# Mutating a minibinder against a Sphingobacterium DnaA-like protein

The binder covers a largely helical surface on a DnaA-like protein from Sphingobacterium, where hydrophobic side chains lie between charged and polar ones. The 78-residue starting design lays its second helix across this surface, with help from its first helix and an aspartate-rich loop. Every structure and outcome described here is computed rather than measured.

Target sequence, possibly a single domain: MFIFDKMNYPAQIVVNVLHREFPDLAIKVLERIREQLPALTFDDIDIVEGIVDAFCQDMNVTKSQLYNAEMIKSNAHKRRILIALIMKLYQPELLVSMITGHMNSCISRKLIAILHVSRGTVSFDVKRAVKFYQLYSEFRESVDNMHTKIIQQYGNKENSIEASTQAV

Starting binder: MSAEDIEDLSDEQIEEIIKRLKKMKKYIKKYFDNEFDDDDDDDDDDDDDDDNDQAFLFAYQAYKYAVEILEERLRERR

Co-folded model of the target and the binder:
């Protein structure tokens, strides 16, 4: 009987087998996973709404459509892309499951206020976003494309401001 | 002298390891694909998700990258 047929065993046993048998390979694997982490992470909660606005414009959706996704599953899918984008910007280690935990409560409160969704909705979408980001390349590419756009918008400004302050 | 992880393995041994890893990766993906909730309800009142799911997702990634690394090694030797 295969361990996956039971699904009651911790998945860490599966990962530990790789590390026990091939420790150098396991190290290289962990380095590949860490390479998914962006060099720049955000900590400014006040720009979350601007990020949501940019997302909505690019994905051709409104905030209210993301709230009322029950009628249109493609809008629920887009909301999960947004959640994954926010995670990649602020807490990327959670997105790639290098650590376990929850979205920062200040960020989730911001999303609740902006999208008019419940805390349970955000928590549920976080779990789905992590799952979809890791398993489905189309979802991951959508998130990464938006992430690149957001970094270009805010990362260049931060670099430009920092360099200008240093030079003057 | 010291045993190196995969560098002392023959191509045949590496191919067998790849086959095993791909099988494990596929089983993990099937688990999540079969876990379809047709009821995408927003009022999930159990907010403690199973840490096993996060560990299975990490395992899936680990096996995916392990396969990629080994396949790259085989291609470099050919």
């Amino acid at each position: 009987m295969f361990i996956f047929d039971k699904m009651n065993y911790p998945a860490q046993i599966v990962v530990n087998v790789l590390h026990r048998e091939f420790p150098d390979l396991a190290i290289k694997v962990l380095e590949r996973i860490r390479e998914q982490l962006p060099a720049l992470t955000f900590d400014d909660i006040d720009i979350v709404e601007g990020i949501v606005d940019a997302f909505c414009q690019d994905m051709n959706v409104t905030k209210s459509q993301l709230y009322n996704a029950e009628m249109i599953k493609s809008n629920a899918h887009k909301r999960r892309i947004l959640i994954a984008l926010i995670m990649k910007l602020y807490q990327p280690e959670l997105l790639v499951s290098m650590i376990t935990g929850h979205m920062n409560s200040c960020i989730s409160r911001k999303l609740i206020a902006i999208l008019h969704v419940s805390r349970g909705t955000v928590s549920f979408d976080v779990k789905r976003a992590v799952k979809f980001y890791q398993l489905y390349s189309e979802f991951r590419e959508s998130v990464d494309n938006m992430h690149t756009k957001i970094i270009q918008q805010y990362g260049n400004k931060e670099n430009s401001i920092e360099a200008s302050t240093q030079a003057v | 002298m010291s045993a190196e992880d995969i560098e002392d393995l023959s191509d045949e041994q590496i191919e067998e390891i790849i086959k095993r890893l791909k099988k494990m990766k596929k089983y993990i993906k099937k688990y999540f694909d079969n876990e379809f909730d047709d009821d995408d309800d927003d009022d999930d009142d159990d907010d403690d998700d199973d840490d096993n799911d996060q560990a299975f997702l990490f395992a899936y990634q680990a096996y995916k990258y392990a396969v990629e690394i080994l396949e790259e090694r085989l291609r470099e030797r050919r």

All mutations are in the binder, and each round is made from the running best and compared with it.

## Round 1: I6V+D44S

Ile6, in the N-terminal loop, grazes target Leu25, while Asp44 in the acidic loop has no consistent partner. The pair is predicted to bind about as well as the start and is not kept. Val6 rests against target Phe22 and Ser44 stays free, suggesting that neither position contributes much.

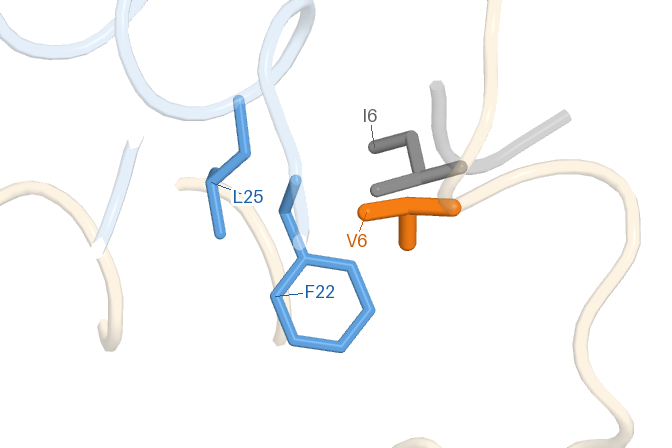
I6V beside target Phe22 and Leu25, with the old side chain gray, the new one orange and target residues blue. Throughout, dashed lines are the polar contacts of just the one model drawn; the text counts only contacts that most of the models share.

## Round 2: F32S

Phe32 in helix 1 lies against target Lys131 and Leu135. The serine variant is predicted to bind worse and is dropped. Ser32 reaches neither residue, binder Lys29 and Asp33 lose target Tyr136, and binder Gln61 loses its hydrogen bond to the target backbone. The ring probably both covers nonpolar surface and steadies neighboring contacts.

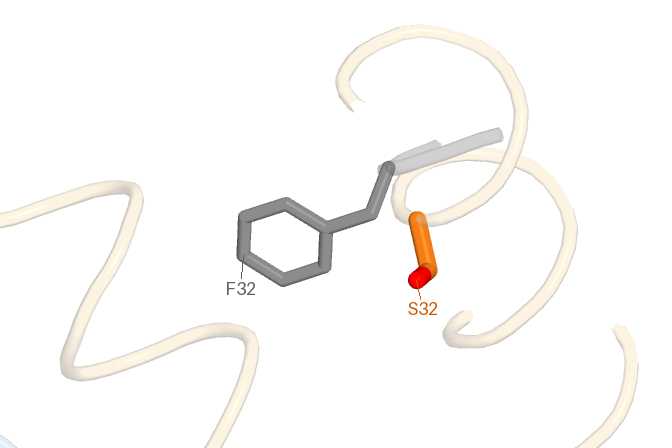
F32S, with the old binder laid onto the new pose and no target residue near enough to draw.

## Round 3: N52R+Y65L

Both sites are in helix 2. Asn52 brushes target Asn8 and Tyr9, while Tyr65 contacts target Val29, Arg32 and Ile33 and hydrogen-bonds to Gln36. Predicted binding is essentially unchanged, so the start remains the running best. The binder repositions, Arg52 finds no partner, and Leu65 keeps the first three contacts without Gln36. Nonpolar bulk may matter more here than the hydroxyl.

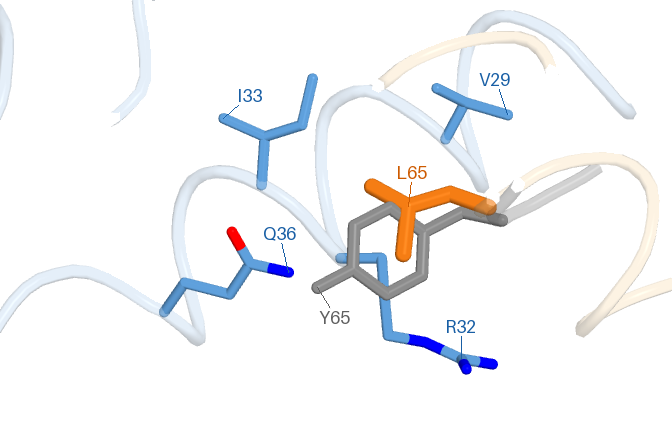
Y65L among target Val29, Arg32, Ile33 and Gln36.

## Round 4: R20K

Arg20 in helix 1 only skims target Glu21 and Phe22. Lysine scores level with it and is not adopted. Lys20 preserves the charge but makes no lasting contact, so little seems gained or lost.

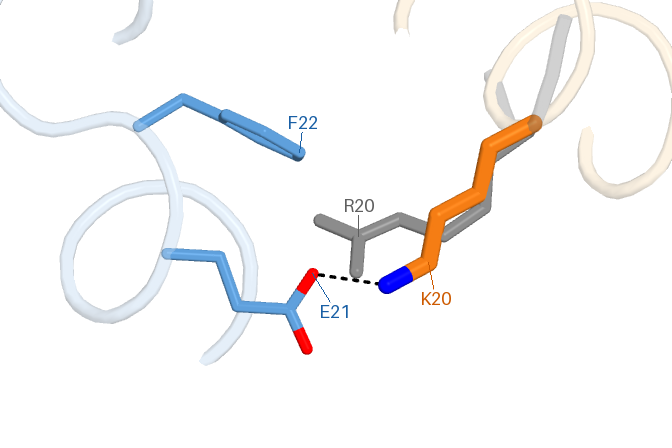
R20K near target Glu21 and Phe22.

## Round 5: Y60H+K64R

In helix 2, Tyr60 leans on target Leu135, and Lys64 sits near the like charge of target Arg140. The double mutant is predicted to bind better and becomes the running best. With the binder reseated, His60 keeps Leu135 and hydrogen-bonds to the backbone of target Gln134. Arg64 also bonds to Gln134 and lies against Arg140. These bonds plausibly outweigh the remaining repulsion, though neither mutation can be credited alone.

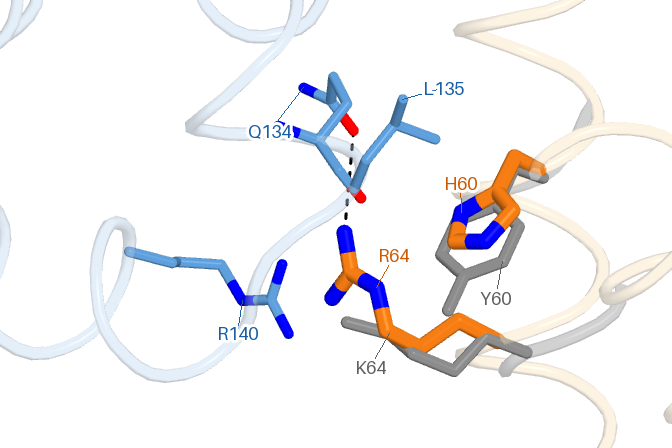
Y60H and K64R with target Gln134, Leu135 and Arg140.

## Round 6: D38Q+D48E

In the acidic loop, Asp38 has glancing contact with target Arg80, Arg128 and Phe132, and Asp48 with target Lys127. The change is computed to be neutral and is left behind. Neither replacement holds on to the target, as might be expected of a flexible loop, although binder Phe36 gains target Arg128.

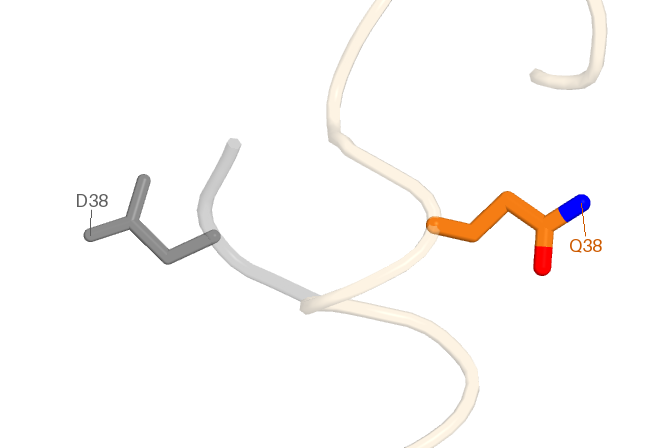
D38Q, with the old binder superimposed on the new pose and no target residue in drawing range.

## Round 7: L21F+D39E

Leu21 in helix 1 hardly reaches target Leu18, and loop residue Asp39 is similarly marginal at target Lys73. Together the mutations are expected to enhance affinity, and both carry forward. Phe21 nestles against target Phe22 and Leu25, whereas Glu39 only grazes target Arg128. Fuller hydrophobic packing is the likelier explanation, but this round does not separate the two.

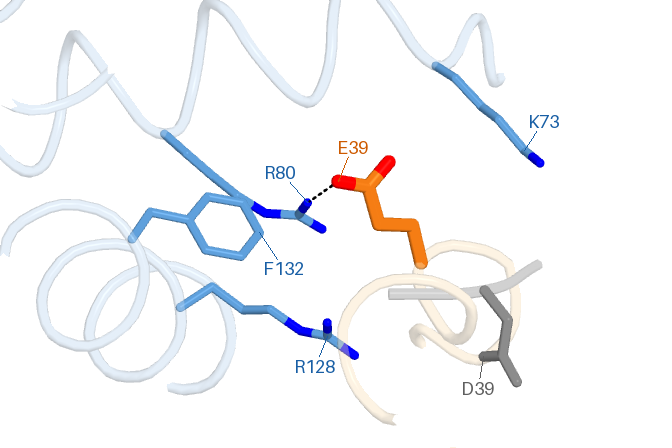
D39E with target Lys73, Arg80, Arg128 and Phe132.

## Round 8: R20I+E68Y

In the running best, Arg20 forms a salt bridge with target Glu21, and Glu68 in helix 2 forms one with target Arg32. The variant scores far below it and is discarded. No reliable bound structure emerges. Removing two complementary charges could be responsible, but their shares are unknown.

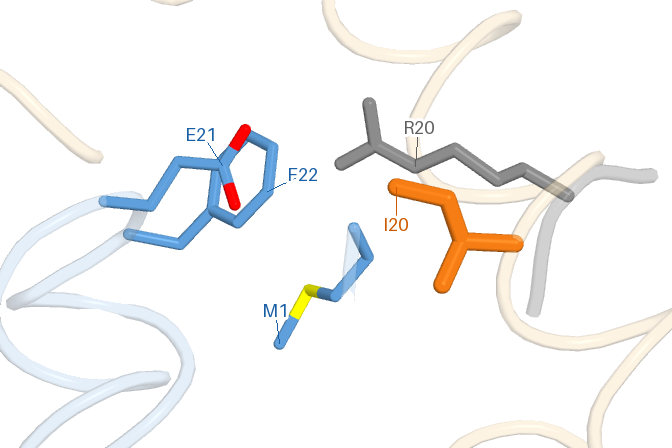
R20I, laid onto the earlier design's pose, near target Met1, Glu21 and Phe22.

## Round 9: A59Q

Ala59 in helix 2 makes only faint contact with target Val14. Glutamine is predicted to boost binding, making this the running best. Gln59 lies against Val14, the binder adjusts its position, and binder Gln54 gains hydrogen bonds to target Asn8 and the Ser97 backbone. The longer side chain probably fills a gap, and part of the benefit may be indirect.

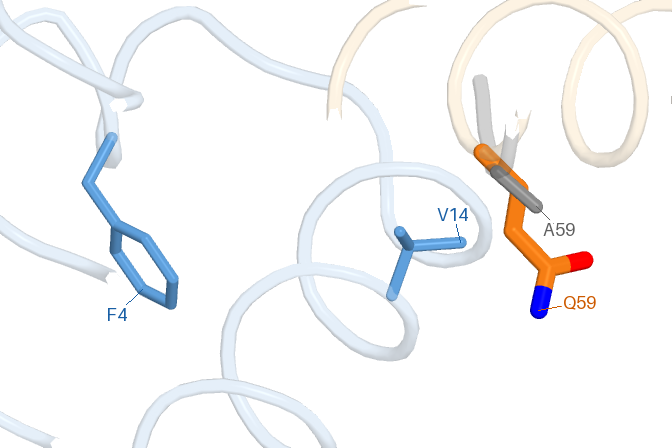
A59Q beside target Phe4 and Val14.

## Round 10: F58W+R64L

Phe58 in helix 2 is surrounded by target Met7, Ala11, Val14, Val15, Ile33, Ser97 and Met98. Arg64 bonds to target Gln134 and adjoins Arg140. This combination is expected to reduce affinity sharply and is rejected. The complex cannot be modelled with confidence. Tryptophan may overfill the pocket and leucine cannot make the hydrogen bond, so either could be at fault.

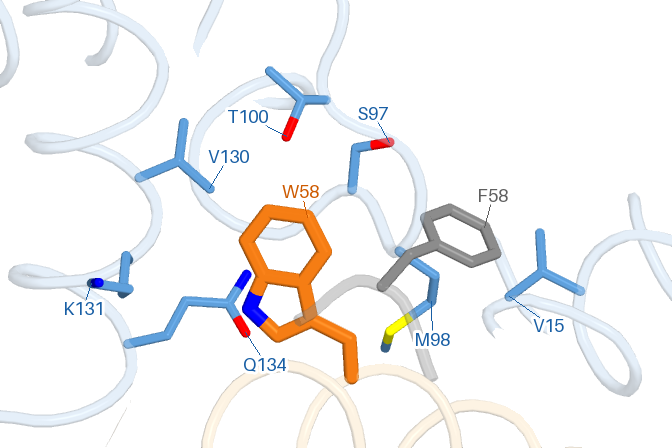
F58W with target Val15, Ser97, Met98, Thr100, Val130, Lys131 and Gln134.

## Round 11: E4K+Y65D

Glu4, near the N-terminus, brushes target Glu21 and Pro23. Tyr65 still covers target Val29, Arg32 and Ile33 and bonds to Gln36. The pair is computed to be strongly unfavorable and is dropped. No dependable placement is found. Since leucine was tolerated at 65, a short, charged side chain on this nonpolar patch is the main suspect, though Lys4 may contribute.

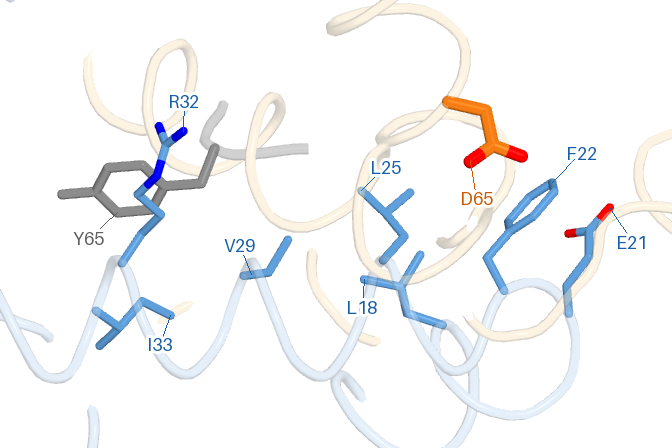
Y65D, laid onto the earlier design's pose, with target Leu18, Glu21, Phe22, Leu25, Val29, Arg32 and Ile33.

## Round 12: D5H+A66I

Loop residue Asp5 touches the like-charged target Asp24, and Ala66 in helix 2 sits against target Leu25. The variant is predicted to bind worse and is not kept. His5 largely leaves Asp24, and Ile66 meets target Leu18 and Val29. The binder's N-terminus gains contacts, but its Arg20 salt bridge disappears and its Phe21 loses target Leu25. Extra bulk at 66 may be displacing helix 1.

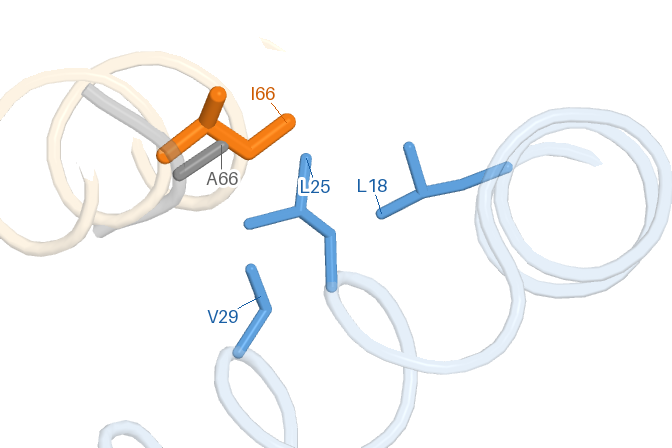
A66I among target Leu18, Leu25 and Val29.

## Round 13: E4M+Y65L

Glu4 is only loosely near target Glu21 and Pro23, while Tyr65 spans target Val29, Arg32, Ile33 and Gln36. This pair scores on a par with the running best, which stands. Met4 contacts target Phe22 and makes a backbone-to-backbone hydrogen bond with Glu21. Leu65 again gives up only Gln36, reinforcing the idea that this site mainly needs hydrophobic coverage.

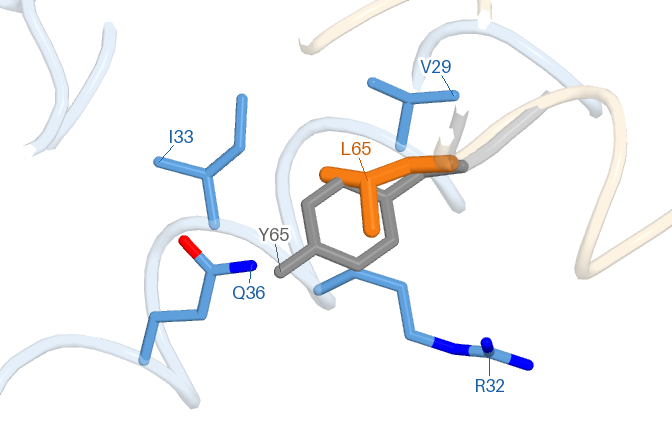
Y65L facing target Val29, Arg32, Ile33 and Gln36.

## Round 14: F21M

Phe21 now contacts target Leu18, Phe22 and Leu25. Methionine is predicted to diminish binding, so phenylalanine stays. Met21 retains only Phe22, and the distant binder Gln54 loses target Asn8 and Ser97. A broad, rigid ring seems to fill this patch better than either methionine or the original leucine.

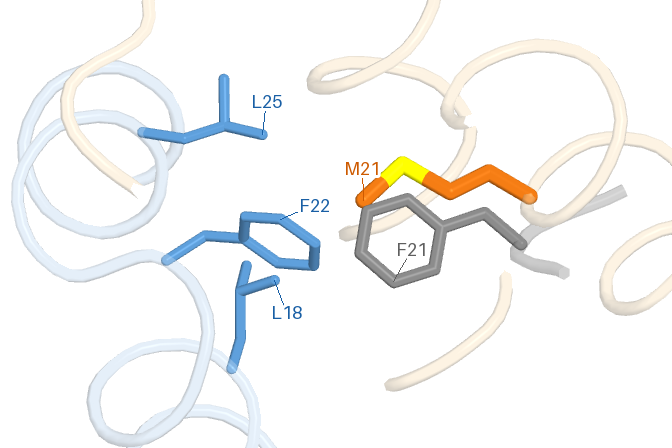
F21M with target Leu18, Phe22 and Leu25.

## Round 15: A3K+A66R

Ala3 in the N-terminal loop skims target Glu21 and Pro23, and Ala66 rests on target Leu25. The double mutant is predicted to bind far worse and is discarded. Its bound arrangement is too uncertain to interpret. Arginine would bring bulk and charge into a hydrophobic spot, which fits the isoleucine result, but neither mutation at 66 was tested alone.

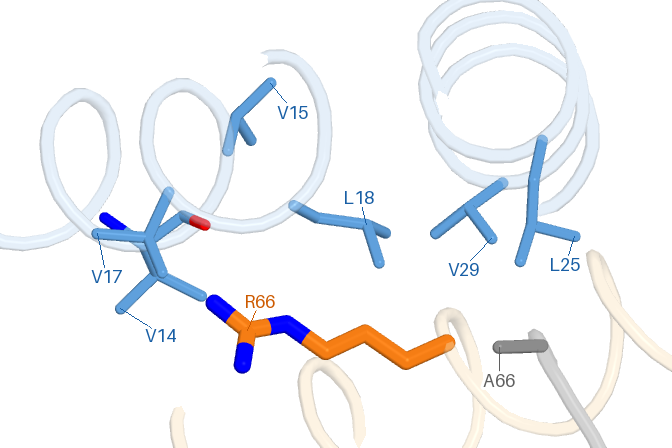
A66R, laid onto the earlier design's pose, with target Val14, Val15, Val17, Leu18, Leu25 and Val29.

## Round 16: I17V+Q61M

Ile17 in helix 1 touches target Phe22. Gln61 in helix 2 contacts target Ile33 and Gln134 and hydrogen-bonds to the Val96 backbone. No real change in affinity is expected, and the pair is not adopted. Val17 keeps Phe22, and Met61 retains all three neighbors through packing alone, perhaps offsetting its lost hydrogen bond. Binder Gln54 also loses its bond to target Asn8.

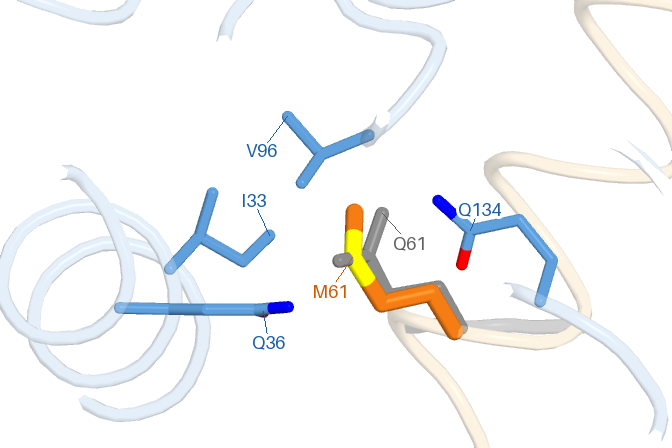
Q61M among target Ile33, Gln36, Val96 and Gln134.

## The overall best design

The round 9 design, carrying L21F+D39E+A59Q+Y60H+K64R, is predicted to bind far better than the start, with a confidently modelled interface.

Final binder: MSAEDIEDLSDEQIEEIIKRFKKMKKYIKKYFDNEFDDEDDDDDDDDDDDDNDQAFLFQHQAYRYAVEILEERLRERR

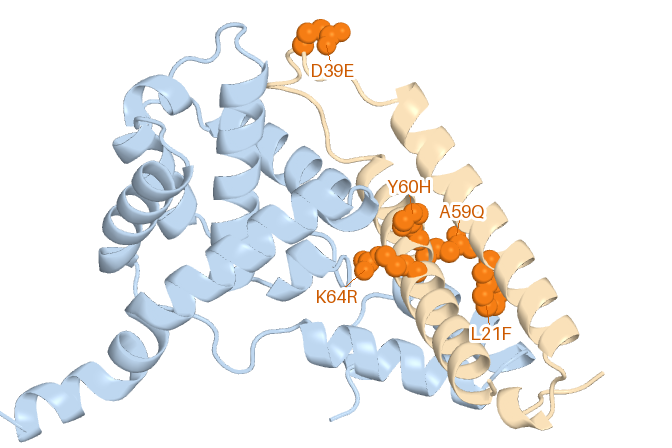
The final complex, with the target pale blue, the binder pale orange and side chains that differ from the start as orange spheres.

## What this target wants from a binder

The predictions favor a hydrophobic core along helix 2. Binder Phe58 occupies the pocket around target Val15, Ile33 and Met98, Leu57 meets target Val130 and Leu135, and tyrosine or leucine at 65 joins Ile69 over target Val29. Helix 1 adds two rings with support from single mutations: Phe21 against target Leu18, Phe22 and Leu25, and Phe32 against target Lys131 and Leu135.

Around that core, the models favor glutamine over alanine at binder position 59, and His60 with Arg64 as hydrogen-bonding partners for target Gln134. Salt bridges from binder Arg20 to target Glu21 and from binder Glu68 to target Arg32 look worth preserving. The N-terminal and acidic loops show little clear preference at the positions tried.

Avoid trading either helix 1 ring for a smaller or more flexible side chain. On the less certain evidence of paired mutations, the predictions also argue against enlarging binder Phe58 or Ala66, and against placing a charge at 65 or 66.